Designing a minibinder against the Marinifilaceae ferric uptake regulation protein

The site on this ferric uptake regulation protein from Marinifilaceae poses a problem of mixed chemistry. Serines, threonines, basic side chains and exposed loop backbone lie among a few hydrophobic residues. A binder has to cover the greasy parts while compensating the polar groups for the water they lose.

Target sequence: MDLDQRIKDKMMKNNIRPSMPRTRIYKYLLEHRNHPTVDTIYKALQSELFSLSKTTVYNTLALFTDKGLVRAIGIEDKELRYDADLHTHGHFKCVKCHAIFDFELDLDTINLQGLSQFIAEDYHLNVKGVCRNCQEV

Starting minibinder, 94 residues: GEVDAEKIAKEYYLGEDEEEEEYVVEGMREVAKLENNPEIAANILKQFLDIYAGLIDGTYKEENIEASLEELAERLGVDPETVIEYYRKFAKKV

Structure prediction before any mutation:
């Protein structure tokens, strides 16, 4: 079974009607893993899907987030980034080069002081700073 | 003319496009009769299918349709009012 068919099957299992734009947007996320914004995906795909609108990309990513197919990453001030990796992990943004890095979270070691007797259902950890490559000697 | 509406629908509206969508293909044929350039017609129809899918599942707001049509018309080098009129004919069939 090729990748396109596996993507369509996964969409149907998540109650998402497949379409060419929806399939290509999800495939982009799987192949690039670059935490893209709506604009990044739109620009990357518009030469392949000439009829693609920015509205379609935005609506598609909102649908994917709502149905649990992707996660929205709120590490930017004015826009969301998106991630098809549903495994809970952290994101680091370098304030100098603006690169985004994934890192693993050990939830058992995180002290959530103040959340005694709360039930946590979802975790988002965003860290900002200066990456290894952007530090001066 | 040269545009194959059923082929575009199968290519773009994948999965459960079971023949209950015959109204969609008929609406596409109405537009295909009006637009002589097959490449222009194909791109217009592909966007109409995107809009249709979004309206069906509630992810596309009607207020955003005209802006998307105007954007595509500009990229295709055609009169935006022509594309909007084609959409009205398509939407009337569906």
């Amino acid at each position: 079974m090729d990748l396109d068919q596996r993507i369509k099957d996964k969409m149907m299992k998540n109650n998402i009607r497949p379409s060419m734009p929806r399939t290509r947007i999800y495939k982009y996320l799987l192949e690039h893993r670059n935490h893209p914004t709506v604009d990044t995906i739109y620009k990357a795909l518009q030469s392949e899907l000439f009829s693609l609108s920015k509205t379609t990309v935005y609506n598609t990513l909102a649908l994917f987030t709502d149905k649990g197919l992707v996660r929205a990453i709120g590490i930017e001030d004015k826009e969301l980034r998106y991630d098809a990796d549903l495994h809970t992990h952290g994101h680091f943004k370098c304030v100098k080069c603006h690169a985004i890095f994934d890192f693993e979270l050990d939830l058992d070691t995180i002290n959530l002081q103040g959340l005694s007797q709360f039930i946590a259902e979802d975790y988002h950890l965003n860290v900002k700073g200066v990456c290894r490559n952007c530090q001066e000697v | 003319g040269e545009v194959d509406a059923e082929k575009i629908a199968k290519e773009y509206y994948l999965g459960e496009d079971e023949e209950e969508e015959e109204y969609v293909v008929e609406g596409m044929r109405e537009v295909a009769k009006l637009e002589n350039n097959p490449e222009i017609a194909a791109n217009i129809l592909k966007q109409f299918l995107d809009i249709y899918a979004g309206l069906i599942d509630g992810t596309y707001k009607e207020e955003n349709i005209e802006a998307s049509l105007e954007e595509l018309a500009e990229r295709l080098g055609v009169d935006p009012e022509t594309v909007i009129e084609y959409y009205r004919k398509f939407a009337k069939k569906v």

All structures and binding changes described here come from computation, and none has been measured in the lab.

In the starting model, binder helix 1 rests against the target's Met20 and Pro21. Helix 3 spans the site from target Phe50 and Ser51 to target Arg22, and the following loop meets target Thr55, Asn59 and Leu63. Helix 4 gathers three side chains around target Phe50. Each mutant is compared with the parent, meaning the best design so far, which at first is the starting sequence.

1. Introduced into the binder, Q47F+L76R gives a predicted affinity that is severely compromised. In the parent, Gln47 on helix 3 hydrogen-bonds to the backbone of target Ser51, and Leu76 on helix 4 lies against target Phe50. Phenylalanine cannot make that bond, and arginine brings a charge to a hydrophobic contact. Either could be responsible, but the mutant has no reliable binding geometry to inspect. Neither is kept.

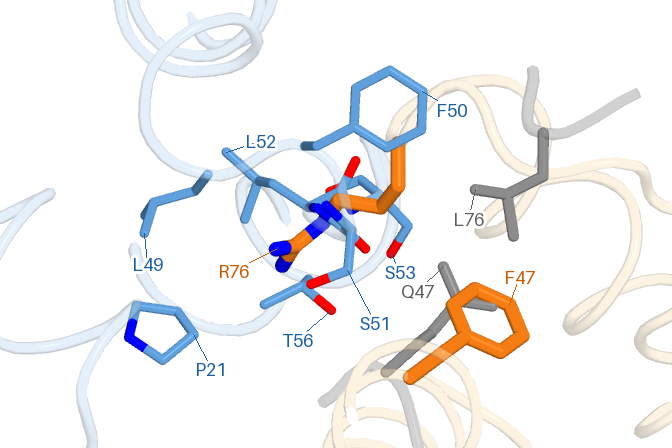
Q47F+L76R overlaid on the parent's pose near target Phe50 and Ser51, with old side chains gray, new ones orange and target residues blue. The close-ups each come from a single predicted structure, whose polar contacts are dashed; the description keeps to bonds found in a majority of the models.

2. Y12L+D57P is a large predicted loss for binding, and the mutant cannot be placed on the target with any certainty. Binder Tyr12 on helix 1 normally covers target Met20 and Pro21, while binder Asp57 on helix 3 forms a salt bridge with target Arg22. Leucine offers less surface than the aromatic ring, and proline both removes the charge and may distort the helix. The parent stays.

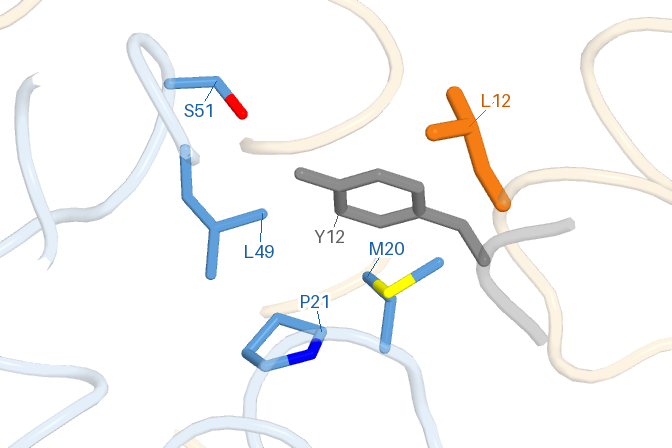
Y12L overlaid on the parent's pose beside target Met20 and Pro21.

3. Should A53L+N64G be made, recognition of the target is expected to improve. Binder Ala53 on helix 3 scarcely reaches target Arg22, whereas leucine lies against both Arg17 and Arg22 of the target. Arginine has a hydrocarbon stem beneath its charged tip, which plausibly suits a nonpolar neighbour. Binder position 64 on helix 4 only grazes target Thr55 before and after, although nearby binder Ser68 gains a hydrogen bond to that threonine. The two replacements cannot be credited separately, and both pass into the new parent.

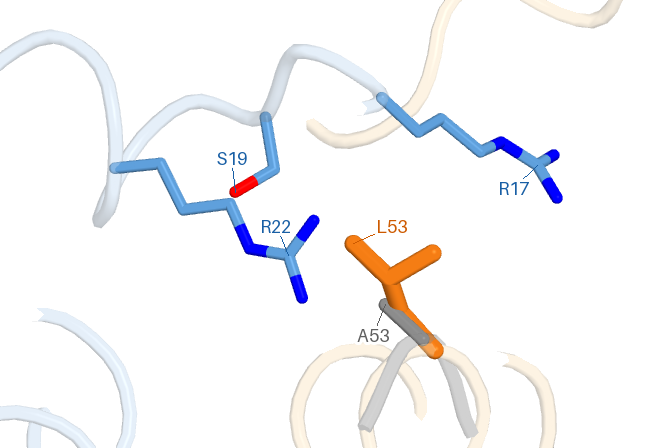
A53L with target Arg17, Ser19 and Arg22.

4. In the computational screen, T59S is predicted to strengthen binding. With either side chain, this binder loop residue hydrogen-bonds through its backbone to target Asn59 and touches target Leu63, so the local contacts do not explain the gain. Elsewhere, binder Asn43 now meets target Ser51 and binder Glu71 meets target Ser53, suggesting that losing the methyl group lets the binder settle a little differently. Ser59 is carried forward.

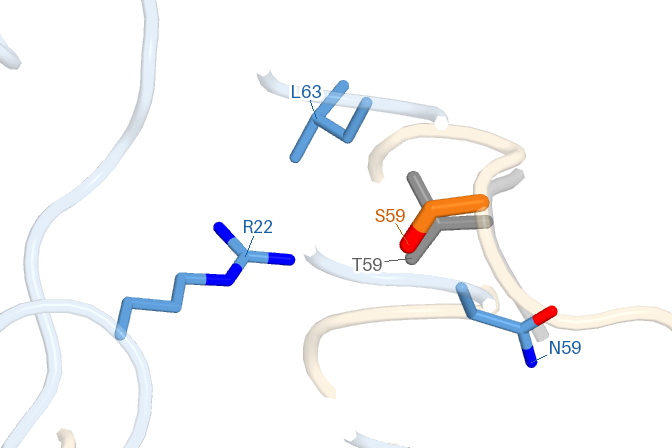
T59S with target Arg22, Asn59 and Leu63.

5. Built into this parent, Y12N+K46N leaves the computed affinity about where it was. Binder Tyr12 covers target Met20 and Pro21 and shares a backbone-to-backbone hydrogen bond with the methionine, while asparagine only brushes that stretch. Binder position 46 stays at the fringe of target Ser51, and binder Leu72 picks up a contact with that serine. The tyrosine contacts appear dispensable in this combination, but the pair brings no advantage and is dropped.

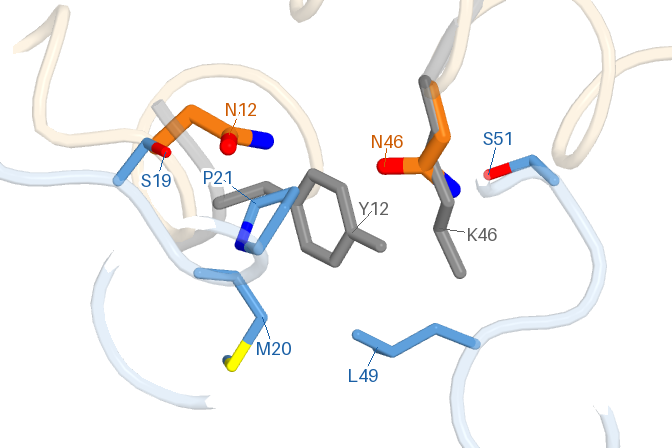
Y12N+K46N with target Met20, Pro21 and Ser51.

6. S68L+R75K is a modelled loss for binding. On helix 4, Leu68 presses against target Thr55, which the serine hardly touched. Binder Lys75 keeps the arginine's hydrogen bond to the backbone of target Phe50 and adds one to that of target Leu52, but gives up the packing against target Gln46 and Phe50. Binder Gln47 also loses its bond to target Ser51. Extra bulk beside a polar patch may shift the interface, at a cost that new contacts elsewhere do not repay. The parent is retained.

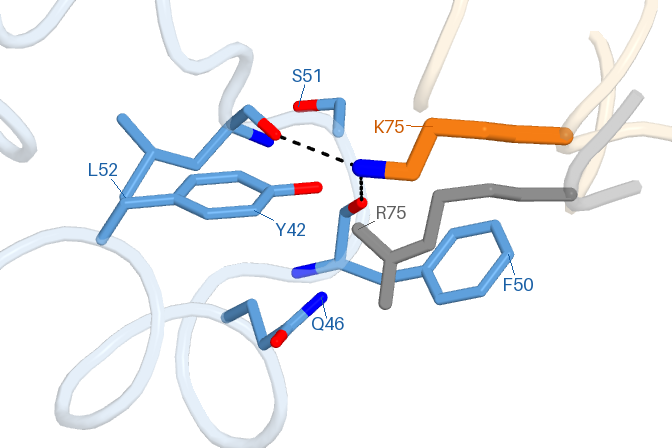
R75K with target Gln46, Phe50, Ser51 and Leu52.

7. If L14M+D57T is made, recognition is predicted to deteriorate. The binder takes up a different pose, in which its loop residue 14 leaves the edge of target Arg17 to lie against target Ser51 and Ser53. Binder Thr57 meets target Tyr58, and the salt bridge to target Arg22 is gone. That charge pair may help fix the binder's orientation, though the methionine could also drive the move. Both replacements are discarded.

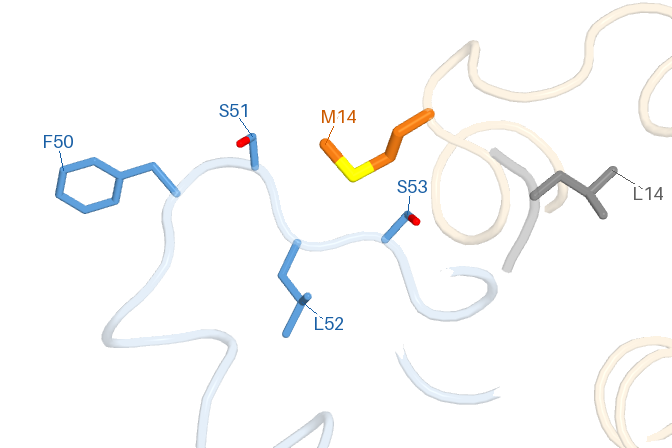
L14M near target Phe50, Ser51 and Ser53, with the parent overlaid on the mutant's pose.

8. The screen predicts that Y60W+R75K leaves binding essentially unchanged. Binder Tyr60, in the loop after helix 3, touches target Thr55, and the larger tryptophan extends to target Thr56 and Asn59 as well. Binder Lys75 bonds to the target backbone at Phe50 and Leu52. Among other shifts, binder Glu16 gains a salt bridge with target Lys8, and binder Asn43 takes over from Gln47 in bonding to target Ser51. The added contacts yield no net benefit, so the parent stands.

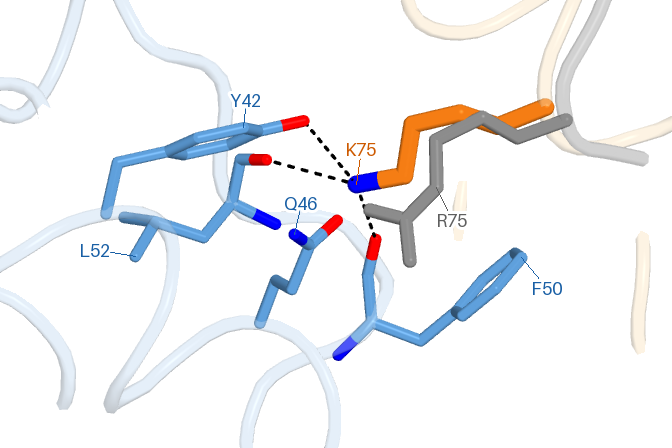
R75K with target Tyr42, Gln46, Phe50 and Leu52.

9. Introduced together, L72W+R75K gives a sharply reduced predicted affinity, with no dependable model of the complex. The parent's Leu72 and Arg75 sit about a turn apart on helix 4, both against target Phe50. Tryptophan is hydrophobic like leucine, but its rigid double ring may be too large for this space. The pair is not kept.

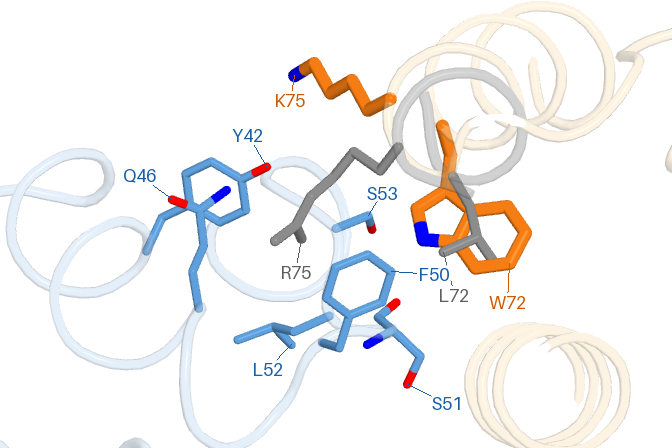
L72W+R75K overlaid on the parent's pose near target Gln46, Phe50 and Ser51.

10. R75K alone is binding-neutral in the prediction. The lysine retains the packing and backbone hydrogen bond at target Phe50, and trades contact with target Gln46 for a bond to the backbone of target Leu52. Both basic side chains can donate hydrogen bonds to carbonyls, which probably makes them interchangeable here. This points to S68L and L72W as the likely liabilities in mutants 6 and 9. The parent keeps Arg75.

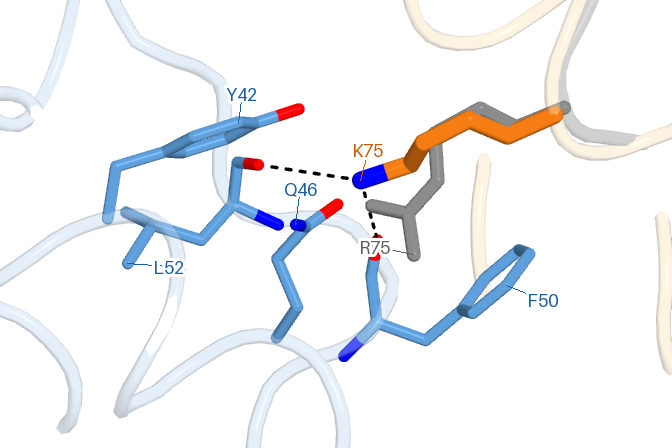
R75K beside target Gln46, Phe50 and Leu52.

11. Should E71L+R75Y be made, modelled recognition deteriorates greatly, and no trustworthy pose emerges. Binder Glu71 on helix 4 hydrogen-bonds to target Tyr42 and touches target Ser53. Leucine cannot accept that bond, and tyrosine at binder position 75 lacks the flexible, positive tip that reaches the target backbone. Disturbing both polar links probably unseats the helix. Neither replacement is adopted.

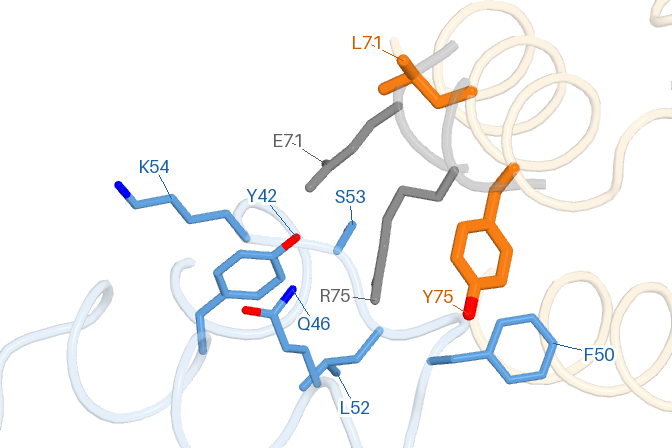
E71L+R75Y with target Tyr42, Phe50 and Ser53.

12. In the screen, L53H+R75K is predicted to weaken binding drastically, leaving the binder's placement uncertain. Since the lysine is tolerated alone, suspicion falls on binder position 53, where leucine rests against target Arg17. A polar imidazole is probably a poorer partner for an arginine stem than an aliphatic side chain is. Leu53 stays.

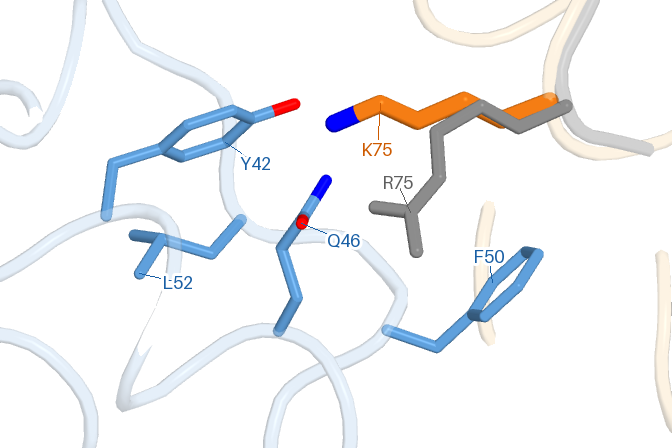
R75K overlaid on the parent's pose near target Gln46, Phe50 and Leu52.

13. Introduced by itself, L72W severely compromises the computed affinity. The parent's leucine sits against target Phe50, whereas the tryptophan mutant finds no convincing pose and is dropped. This single replacement is enough to account for mutant 9. The likely lesson is that size and shape matter at binder position 72 as much as hydrophobicity does.

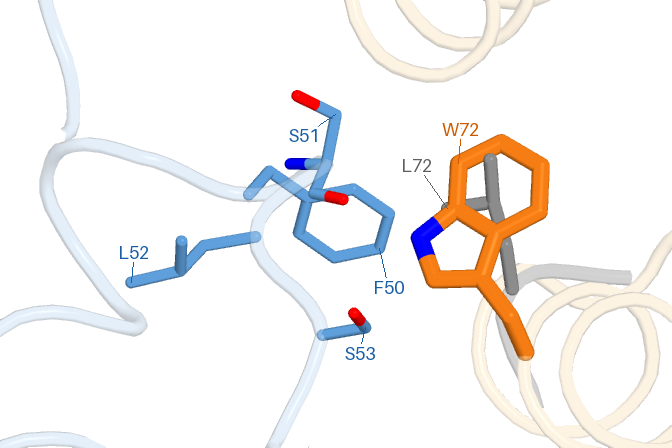
L72W overlaid on the parent's pose beside target Phe50, Ser51, Leu52 and Ser53.

14. Q47S+D57M is a heavy predicted loss for binding, and the complex is no longer well defined. Serine is probably too short to reproduce the bond from binder Gln47 to the backbone of target Ser51, and methionine cannot replace the salt bridge from binder Asp57 to target Arg22. Helix 3 thus has two polar attachments altered at once, and their shares in the loss are unknown. The parent is unchanged.

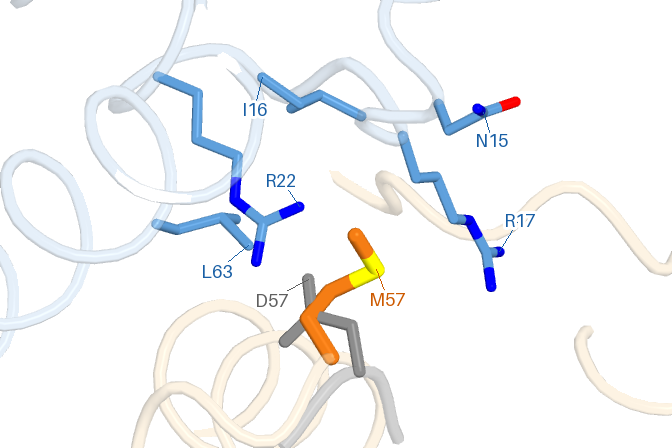
D57M overlaid on the parent's pose near target Arg17, Arg22 and Leu63.

15. With K46N+R75E, recognition is expected to worsen. Glutamate cannot donate a hydrogen bond to a backbone carbonyl, and binder residue 75 leaves target Phe50 to bond with target Tyr42, which binder Glu71 relinquishes. Binder Asn46 gains contact with target Phe50, but binder Leu76 loses it, and binder Gln47 loses its backbone bond. Because K46N is tolerated in mutant 5, the charge reversal is the likelier cause. Neither is carried forward.

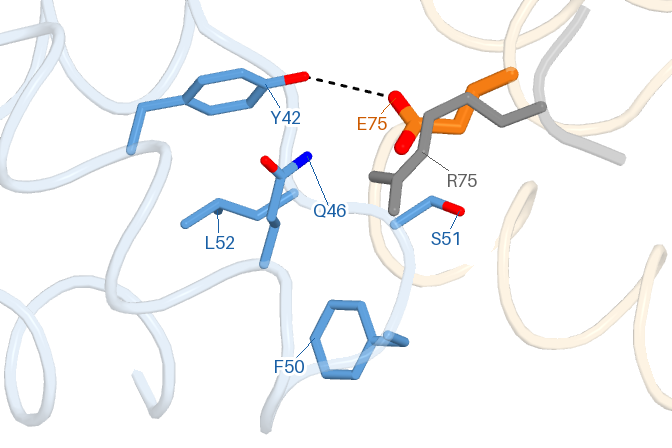
R75E with target Tyr42, Gln46 and Phe50.

16. The screen predicts weaker binding for R75S+L76A. Both shortened binder side chains lose steady contact with the target, removing much of the cover on its Phe50 along with the hydrogen bond to that residue's backbone. Binder Glu71 switches from target Tyr42 to target Lys54 and Thr55, and binder Gln47 gains a bond to target Ser53. These polar contacts apparently cannot make up for uncovering the ring, and the mutant is set aside.

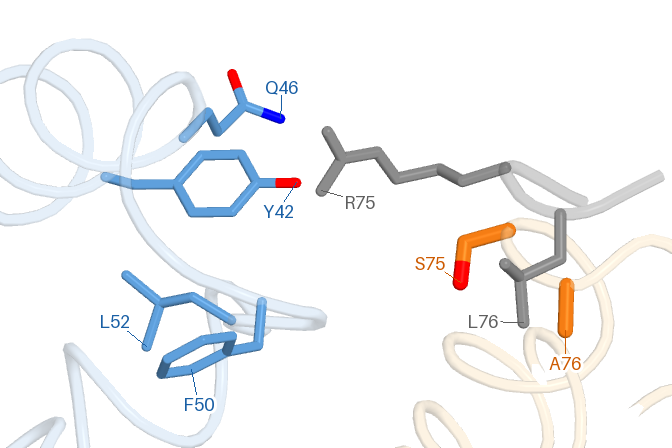
R75S+L76A with target Tyr42, Gln46, Phe50 and Leu52.

17. Placed in the binder, D57E+S59Y gives a far poorer predicted affinity and no credible pose. Glutamate keeps the charge that pairs with target Arg22 but holds it one carbon farther out. Tyrosine puts a large ring where the binder's small serine fits against target Asn59 and Leu63. Crowding would be consistent with the preference for serine over threonine there, though a misplaced salt bridge is also possible. The parent stays.

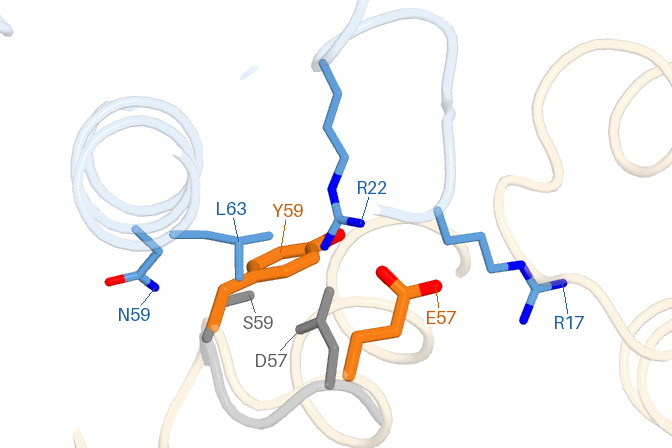
D57E+S59Y overlaid on the parent's pose near target Arg22, Asn59 and Leu63.

18. R75K+K93H is a predicted gain for binding. Binder Lys75 lies against target Phe50 and hydrogen-bonds to target Gln46 as well as to the target backbone at Phe50 and Leu52. Binder Glu71 and Leu72 add the same contacts as in mutant 10. Binder position 93, on helix 5, makes no lasting contact as lysine or histidine. Since R75K alone is neutral, K93H seems to help indirectly or in combination, by a route the contacts do not reveal. Both replacements are kept.

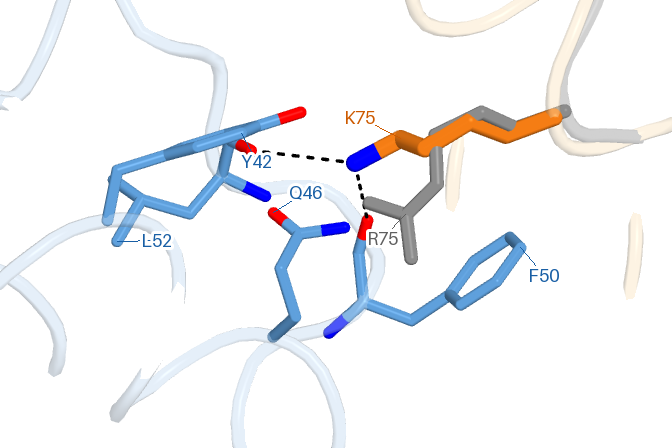
R75K among target Tyr42, Gln46, Phe50 and Leu52.

Mutant 18 is the best design overall. It carries A53L+T59S+N64G+R75K+K93H, has a confidently modelled interface, and is predicted to bind far better than the starting design.

Final sequence: GEVDAEKIAKEYYLGEDEEEEEYVVEGMREVAKLENNPEIAANILKQFLDIYLGLIDGSYKEEGIEASLEELAEKLGVDPETVIEYYRKFAKHV

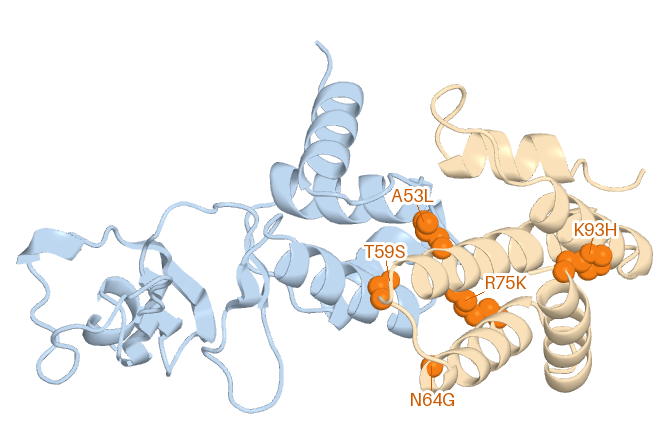
The whole final complex, with the target pale blue, the binder pale orange and the side chains that differ from the start as orange spheres.

The predictions favor a binder that encloses target Phe50 and satisfies the backbone next to it. On helix 4, that means leucines at 72 and 76 and a long, positive hydrogen-bond donor, lysine or arginine, at 75. Binder Glu71 and Gln47 supply polar links to target Tyr42 and Ser51 and appear worth keeping, although each is changed only alongside another residue. Across the site, the favored binder has an aliphatic Leu53 against target Arg17 and Arg22, an Asp57 paired with the latter, and a small Ser59 beside target Asn59 and Leu63. Binder positions 12, 46 and 60 seem to allow some variation.

The clearest thing to avoid is tryptophan at binder position 72. The paired replacements also argue against an acidic or very short residue at 75, histidine at 53, added bulk at 59 or 68, and giving up Asp57. Throughout, the models favor side chains that match the available space and the nearby polar groups over those that simply touch more of the target.